Mutations in a minibinder against the autoproteolytic subunit of DNA polymerase V

The target was the bacterial translesion error-prone DNA polymerase V autoproteolytic subunit.

Target sequence: MDSLSKLTVYSPQEQDIELPLAEAVRAGFPSPAEDFPDQSLNITAELVKNPASTFYARVSGTSMTDEGIDDGDLLVVDKSVEPYQGCIAICFVDGEFTLKKVEIHSDYVLLVPANKEFSPIKVTEDNTFVIWGVVRYVIKKR

Starting binder sequence: QSRAGRTMLARAQYRSNRRMARKLRRIGSPEALELARQLEEADKNDDLQAYQDLNIELYRRFMQ

This is the structural model for those sequences.
């Protein structure tokens, strides 16, 4: 039985890996005649702006497939980002990690799946509820 | 400047934290009581990050 809330979480490791970056020419101007300079990209530095608060999480389950988040995807999650209306977040609800879209209403919070086989969770005073972190990136292997 | 809309998620989490602390105090073991106290202090400091990790650890150790 698949669990909505099973996420494998990884702490970031600080490594300086830089790989060449090919930069696309922006529309609206003549194509630059310049070569592509020796630019490099440290993907960790690009994706992890706040290393102390950023974690990777492997998705287990299918509750967000209509948002393009599938089982096995890798999430970059920032625990320091203030959650906002419509953000996708890893939430801890009554002992279960779950990945949901957060809907803020005037008097309550609704955690909405992106899969019709799953039901929204209305957060009440009877729930243990923690927003663990806001999803910044979804990395999919092709 | 309005706090009501911008902090609704924070308010929901603070409410949850108070209930967690009450549950821990009902367990009543020396460890649970100390952790409830720590949770209450973290709540006063408005430090959601420290809070997130503490709550999850507490749930795993004492509620499930």

All structures and outcomes were predicted rather than measured, and real binding may differ.

(1) Threonine in place of binder Leu9, in helix 1, was predicted to impair binding severely relative to the starting design. The leucine had nestled among target Pro83, Val102, Ile104, Val109 and Phe129, whereas the mutant could not be placed reliably on the target. A shorter, polar side chain probably suited this hydrophobic patch poorly.

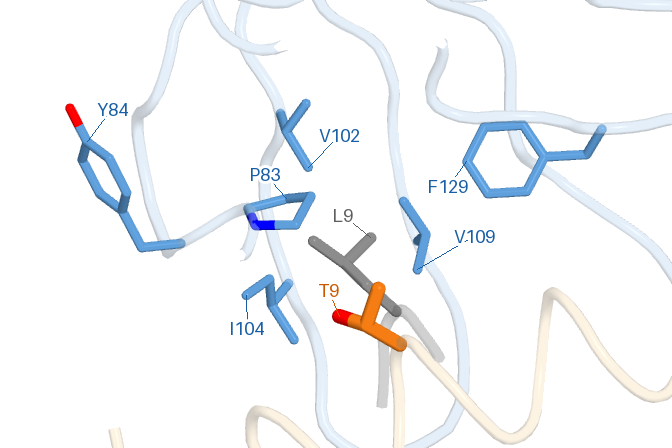
Threonine (orange) in place of binder Leu9 (gray), overlaid on the earlier pose, with target residues including Pro83, Ile104 and Phe129 in blue. These views use one predicted model apiece and draw its polar contacts as dashes; the discussion ignores those that don't recur across predictions.

(2) With tyrosine in place of Gln52 and serine in place of Asp53, both in helix 3, the binder came out behind in the prediction. Gln52 had touched target Val130 and Trp132 and hydrogen-bonded to the Ile131 backbone, while Asp53 had formed a salt bridge with target Lys79. The mutant's binding position was uncertain. Losing the charge pair may have mattered, but the serine was never tested alone.

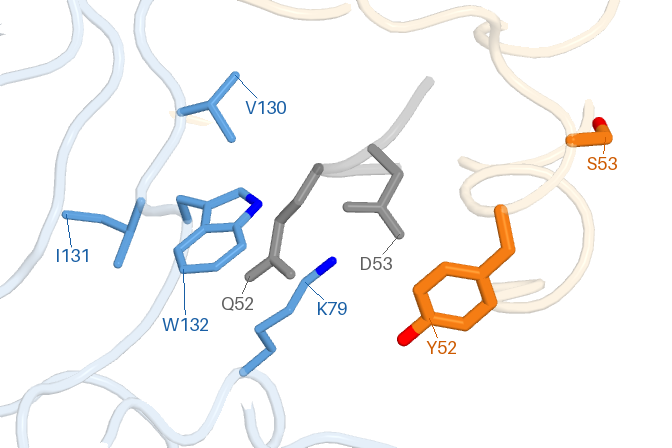
Tyrosine and serine in place of binder Gln52 and Asp53, overlaid on the earlier pose, with target Lys79, Val130, Ile131 and Trp132.

(3) Glutamate in place of Lys44 (helix 2) and alanine in place of Leu58 (helix 3) were together predicted to improve binding. Neither position made lasting contact with the target before or after. Binder Ile56 exchanged target Trp132 for Val130, and binder Ser16 left target Thr128, but these shifts did not explain the gain. This mutant became the working design.

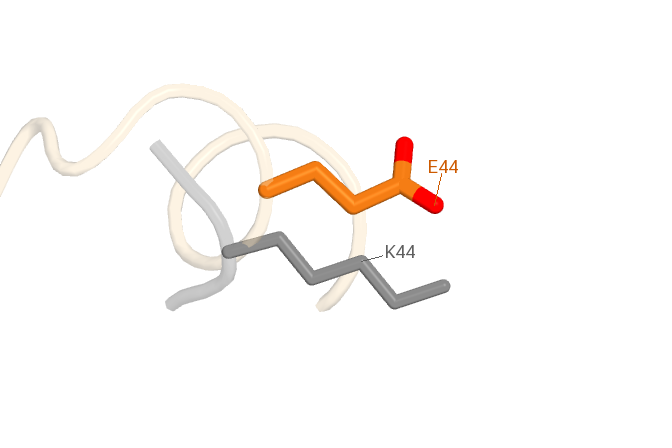
Glutamate in place of binder Lys44, with no target residue near enough to show.

(4) Histidine in place of Ile56, in helix 3, came out behind the working design in the prediction. Both side chains lay against target Phe92 and Phe97, but histidine touched Trp132 instead of Val130. Its polar ring was probably a poorer match for this nonpolar surface than the isoleucine hydrocarbon.

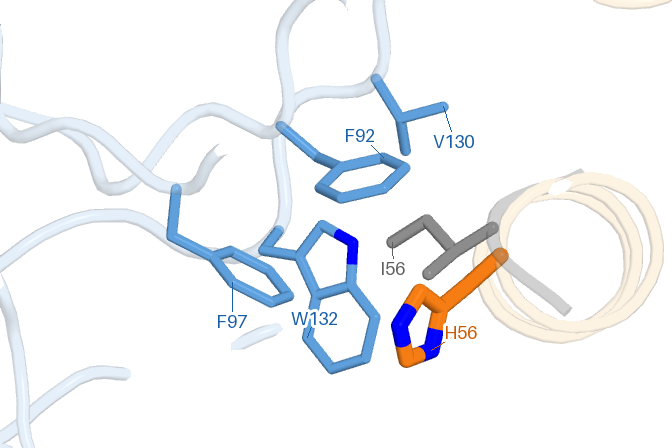
Histidine in place of binder Ile56, with target Phe92, Phe97, Val130 and Trp132.

(5) Leucine in place of Gln1, in the binder's N-terminal loop, was predicted to impair binding. The glutamine had no stable partner, whereas the leucine reached target Tyr84, Gln85 and Ile104. The added contact thus brought no net benefit, and the reason for the decline was unclear.

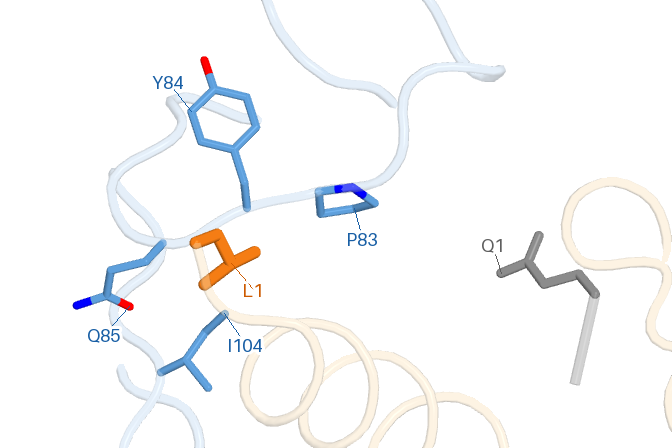
Leucine in place of binder Gln1, with the earlier binder overlaid on the new pose beside target Pro83, Tyr84, Gln85 and Ile104.

(6) Tyrosine in place of Gln52, this time with Asp53 retained, came out far ahead in the prediction. Like the glutamine in the working design, it rested on target Val130. Elsewhere, binder Asn17 gained a hydrogen bond to the target Phe129 backbone and binder Arg18 a salt bridge with target Glu125, while binder Ala12, Gln13 and Asn55 lost some packing. The benefit may therefore have been indirect. The tyrosine was carried forward.

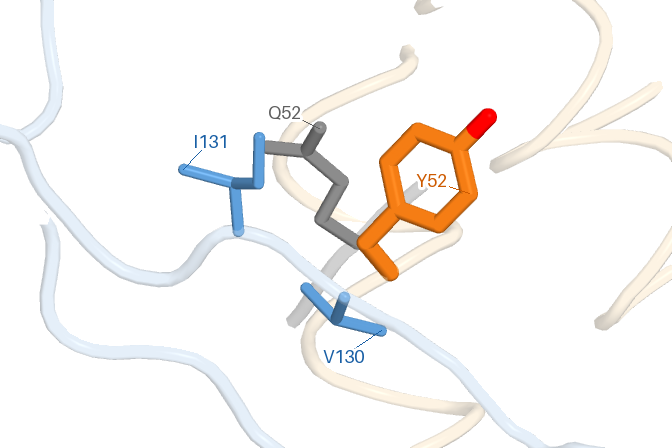
Tyrosine in place of binder Gln52, with target Val130 and Ile131.

(7) A mutant with threonine in place of Leu9, glycine in place of Asn17 (helix 1) and valine in place of Tyr51 (helix 3) fell far behind in the prediction. Position 9 lost its hydrophobic contacts and position 17 its bond to target Phe129, while position 51 remained off the interface. The binder shifted, and its Arg18 parted from target Glu125. Removing Leu9 was a plausible cause, though the mutations were not separated here.

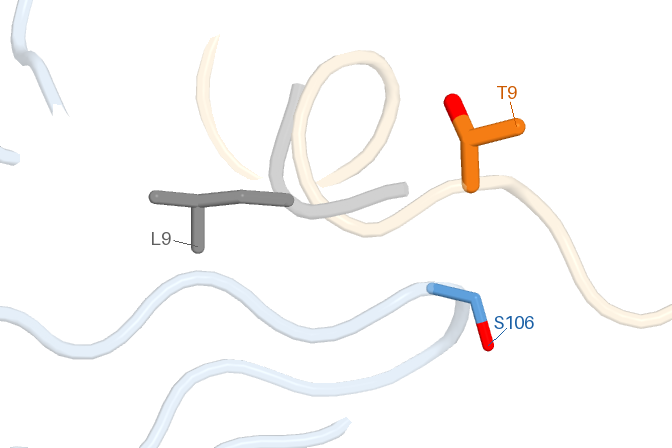
Threonine in place of binder Leu9, with the earlier binder overlaid on the new pose beside target Ser106.

(8) Glutamine in place of Ser16, tryptophan in place of Arg18 and serine in place of Arg60 were predicted to impair binding greatly. In helix 1, Ser16 had bonded to the target Phe129 backbone and Arg18 had paired with target Glu125; in helix 3, Arg60 had leaned on target Phe92. No dependable arrangement emerged for the mutant. Added bulk and lost positive charge could each have contributed.

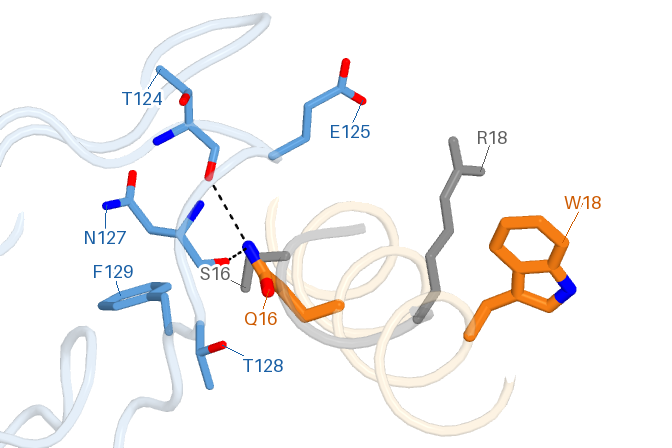
Glutamine and tryptophan in place of binder Ser16 and Arg18, with target residues including Glu125, Asn127 and Phe129.

(9) Threonine in place of Leu9, as the sole mutation in the working design, came out far behind in the prediction. Threonine touched target Pro83 and Ile104 and bonded to the Pro83 backbone, but no longer reached Val102, Val109, Phe129 or Ile131. Binder Thr7 gained a hydrogen bond to target Glu82, while binder Met8 left target Asp107 and Tyr108. New polar contacts apparently could not replace the leucine's hydrophobic packing.

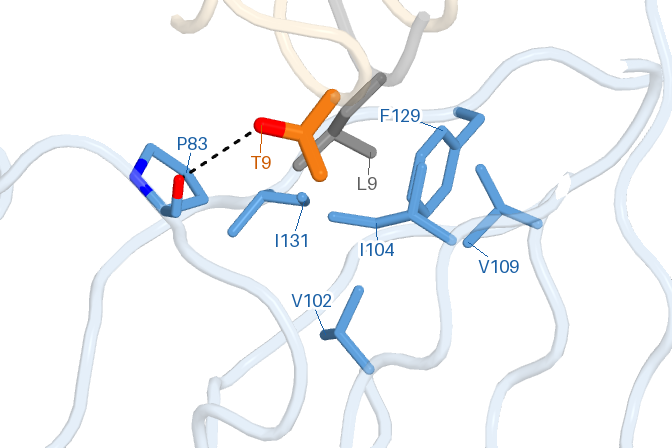
Threonine in place of binder Leu9, with target Pro83, Val102, Ile104, Val109, Phe129 and Ile131.

(10) On its own, valine in place of Tyr51 was predicted to impair binding sharply. Neither residue steadily engaged the target, so direct contacts offered no explanation. Binder Tyr52 gained packing against target Ile131 and Trp132, but binder Gln13, Arg15 and Asn17 lost contacts with target Val130, Glu125 and Phe129, respectively. The mutation may have altered how the helices sat together in this particular sequence.

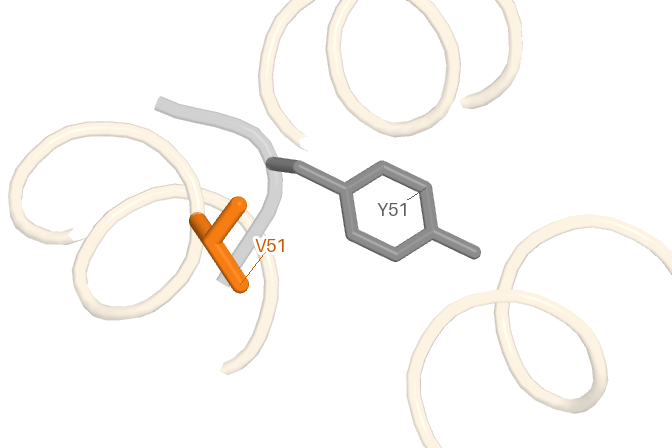
Valine in place of binder Tyr51, with no target residue close enough to draw.

(11) Glycine in place of Asn17, valine in place of Tyr51 and glutamine in place of Tyr52 together came out ahead in the prediction. Glycine gave up the bond to target Phe129, but the restored Gln52 touched target Val130 and hydrogen-bonded to the Ile131 backbone. Binder Ala12, Gln13 and Ser16 gained contacts with target Phe129, Ile131 and Asn127, respectively, although salt bridges to target Glu125 were lost. Since Val51 had fared poorly alone, its effect seemed to depend on the accompanying residues. All three mutations entered the working design.

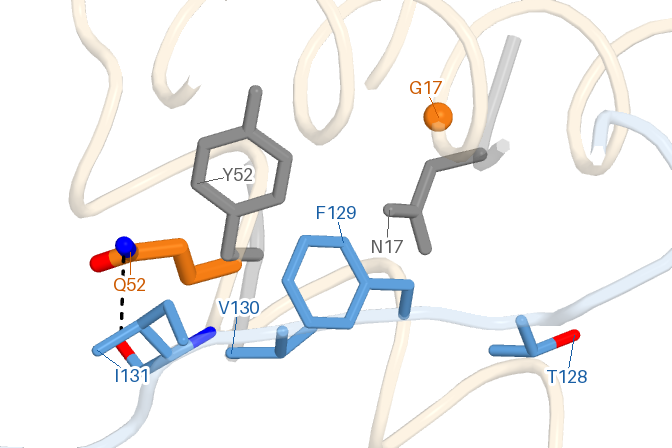
Glutamine and glycine in place of binder Tyr52 and Asn17, with target Thr128, Phe129, Val130 and Ile131.

(12) Glutamate in place of Met8 and isoleucine in place of Ser16, both in helix 1, put the mutant far behind in the prediction. Position 8 kept target Ile104 but lost Asp107, which a glutamate might repel. Isoleucine still touched target Phe129 but lacked the hydroxyl that had bonded to the Asn127 and Phe129 backbones. Binder Leu9, Ala12 and Gln13 also lost contact with Phe129, and new interactions with target Glu82 evidently did not compensate.

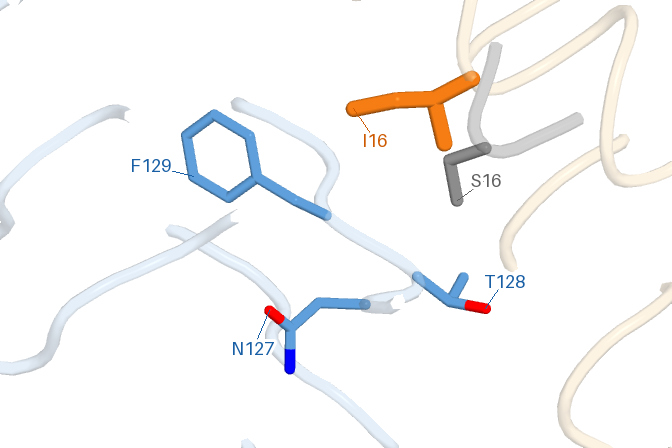
Isoleucine in place of binder Ser16, with target Asn127, Thr128 and Phe129.

(13) Tryptophan in place of Tyr59, in helix 3, left predicted binding essentially unchanged. It covered the same target residues, Phe92, Asp94, Gly95 and Thr128, without the tyrosine's hydrogen bond to the Asp94 backbone. Aromatic packing thus seemed to matter more than that bond. The working design kept tyrosine.

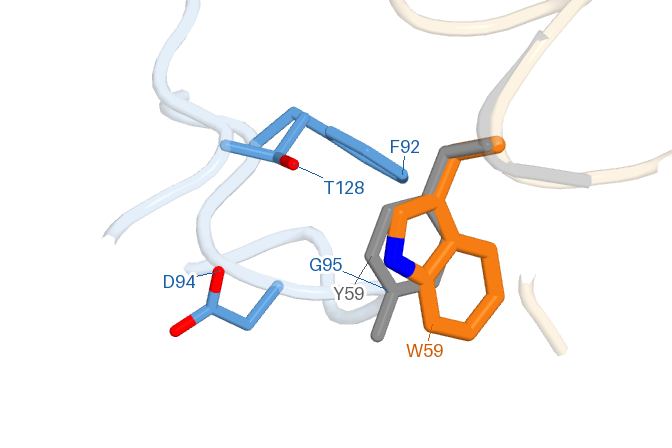
Tryptophan in place of binder Tyr59, with target Phe92, Asp94, Gly95 and Thr128.

(14) Lysines in place of Arg19 (helix 1) and Arg60 came out about level in the prediction and were not adopted. Arg19 had bonded to the backbones of target Glu125 and Asp126; lysine kept the former bond and formed a salt bridge with Asp126. Either cation appeared to suit this acidic loop. Position 60 only grazed target Phe92 and Phe97 in both designs.

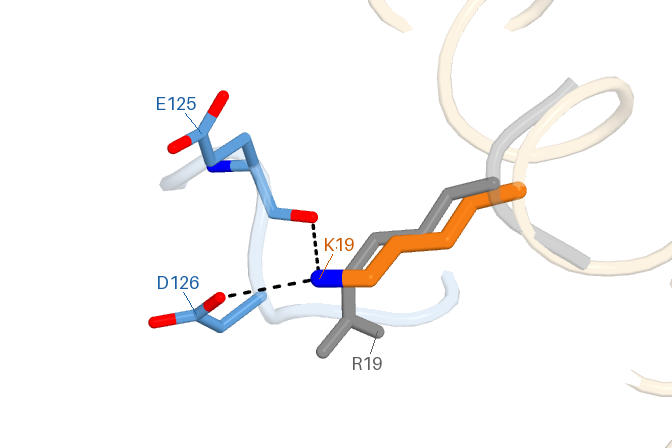
Lysine in place of binder Arg19, with target Glu125 and Asp126.

(15) Glutamine in place of Met8, asparagine in place of Arg19 and tryptophan in place of Ile56 were predicted to impair binding severely. Position 8 left target Ile104 to lie along Ser106, Asp107 and Tyr108, and the shorter, neutral Asn19 lost target Asp126. Tryptophan kept the isoleucine's partners, but binder Leu9 lost its packing against target Ile131, and binder Gln13 its hydrogen bond to that residue. Helix 1 seemed less well seated, though no single mutation could be blamed.

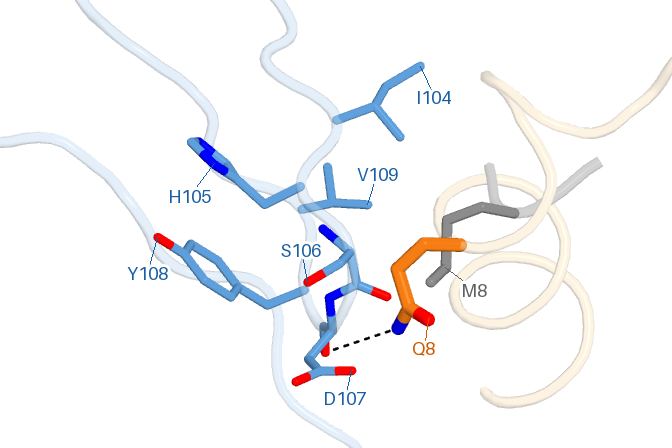
Glutamine in place of binder Met8, with target residues Ile104 through Val109.

(16) With leucine in place of Ala12 and isoleucine in place of Gln13, both in helix 1, the mutant came out behind in the prediction. Leucine extended beyond target Phe129 to Val109, Val123, Thr124 and Glu125. Isoleucine kept target Phe129 but lost Val130 and Ile131, including the backbone hydrogen bond. That loss may have outweighed the wider packing, or the leucine may have crowded the site.

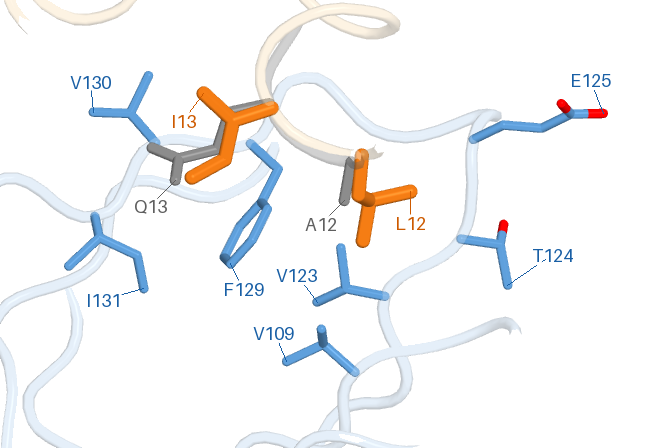
Leucine and isoleucine in place of binder Ala12 and Gln13, with target residues including Val109, Val123, Phe129 and Ile131.

(17) Lysine in place of Arg19 and tyrosine in place of Arg60 made no appreciable difference to predicted binding. Lysine again bonded to the target Glu125 backbone and paired with Asp126. Tyrosine settled against target Phe92, which the arginine had only brushed, while binder Asn55 lost target Val130. Neither mutation was kept.

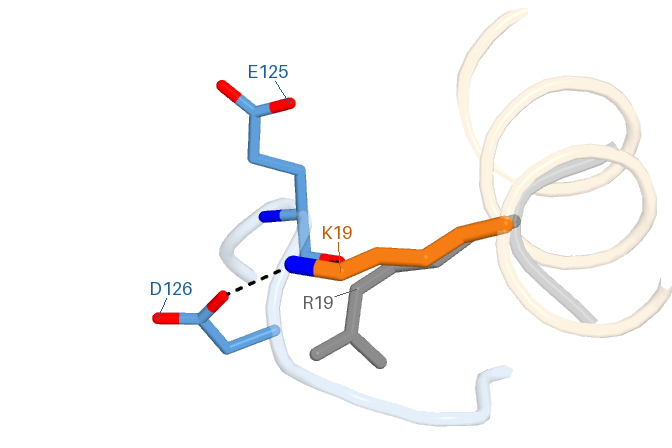
Lysine in place of binder Arg19, beside target Glu125 and Asp126.

The best design overall was mutant 11, which came out far ahead of the start in the prediction and had a confidently modelled interface. It carried glycine in place of Asn17, glutamate in place of Lys44, valine in place of Tyr51 and alanine in place of Leu58, none in steady contact with the target.

Final binder sequence: QSRAGRTMLARAQYRSGRRMARKLRRIGSPEALELARQLEEADENDDLQAVQDLNIEAYRRFMQ

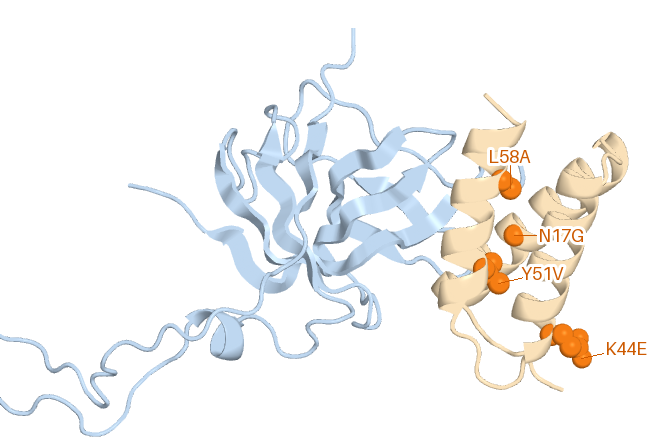
The final complex, with the target pale blue, the binder pale orange and side chains differing from the start as orange spheres.

In binder helix 1, the predictions most clearly favored leucine at position 9, against the hydrophobic patch around target Val102, Val109 and Phe129. Combined mutants suggested, less directly, a nonpolar Met8 beside target Ile104, a small Ala12 against target Phe129, and polar Gln13 and Ser16 to bond with the target backbone between Asn127 and Ile131. Either arginine or lysine served at position 19, facing target Glu125 and Asp126.

In helix 3, the predictions favored an aliphatic Ile56 against target Phe92 and Phe97, an aromatic residue at position 59 and, tentatively, an acidic Asp53 opposite target Lys79. Glutamine or tyrosine could cover target Val130 from position 52, depending on the surrounding sequence, so this position and its neighbor 51 were best judged together. The predictions disfavored threonine at position 9, histidine at 56, leucine at the N terminus, and combinations that traded the backbone hydrogen bonds of Gln13 or Ser16 for hydrophobic bulk.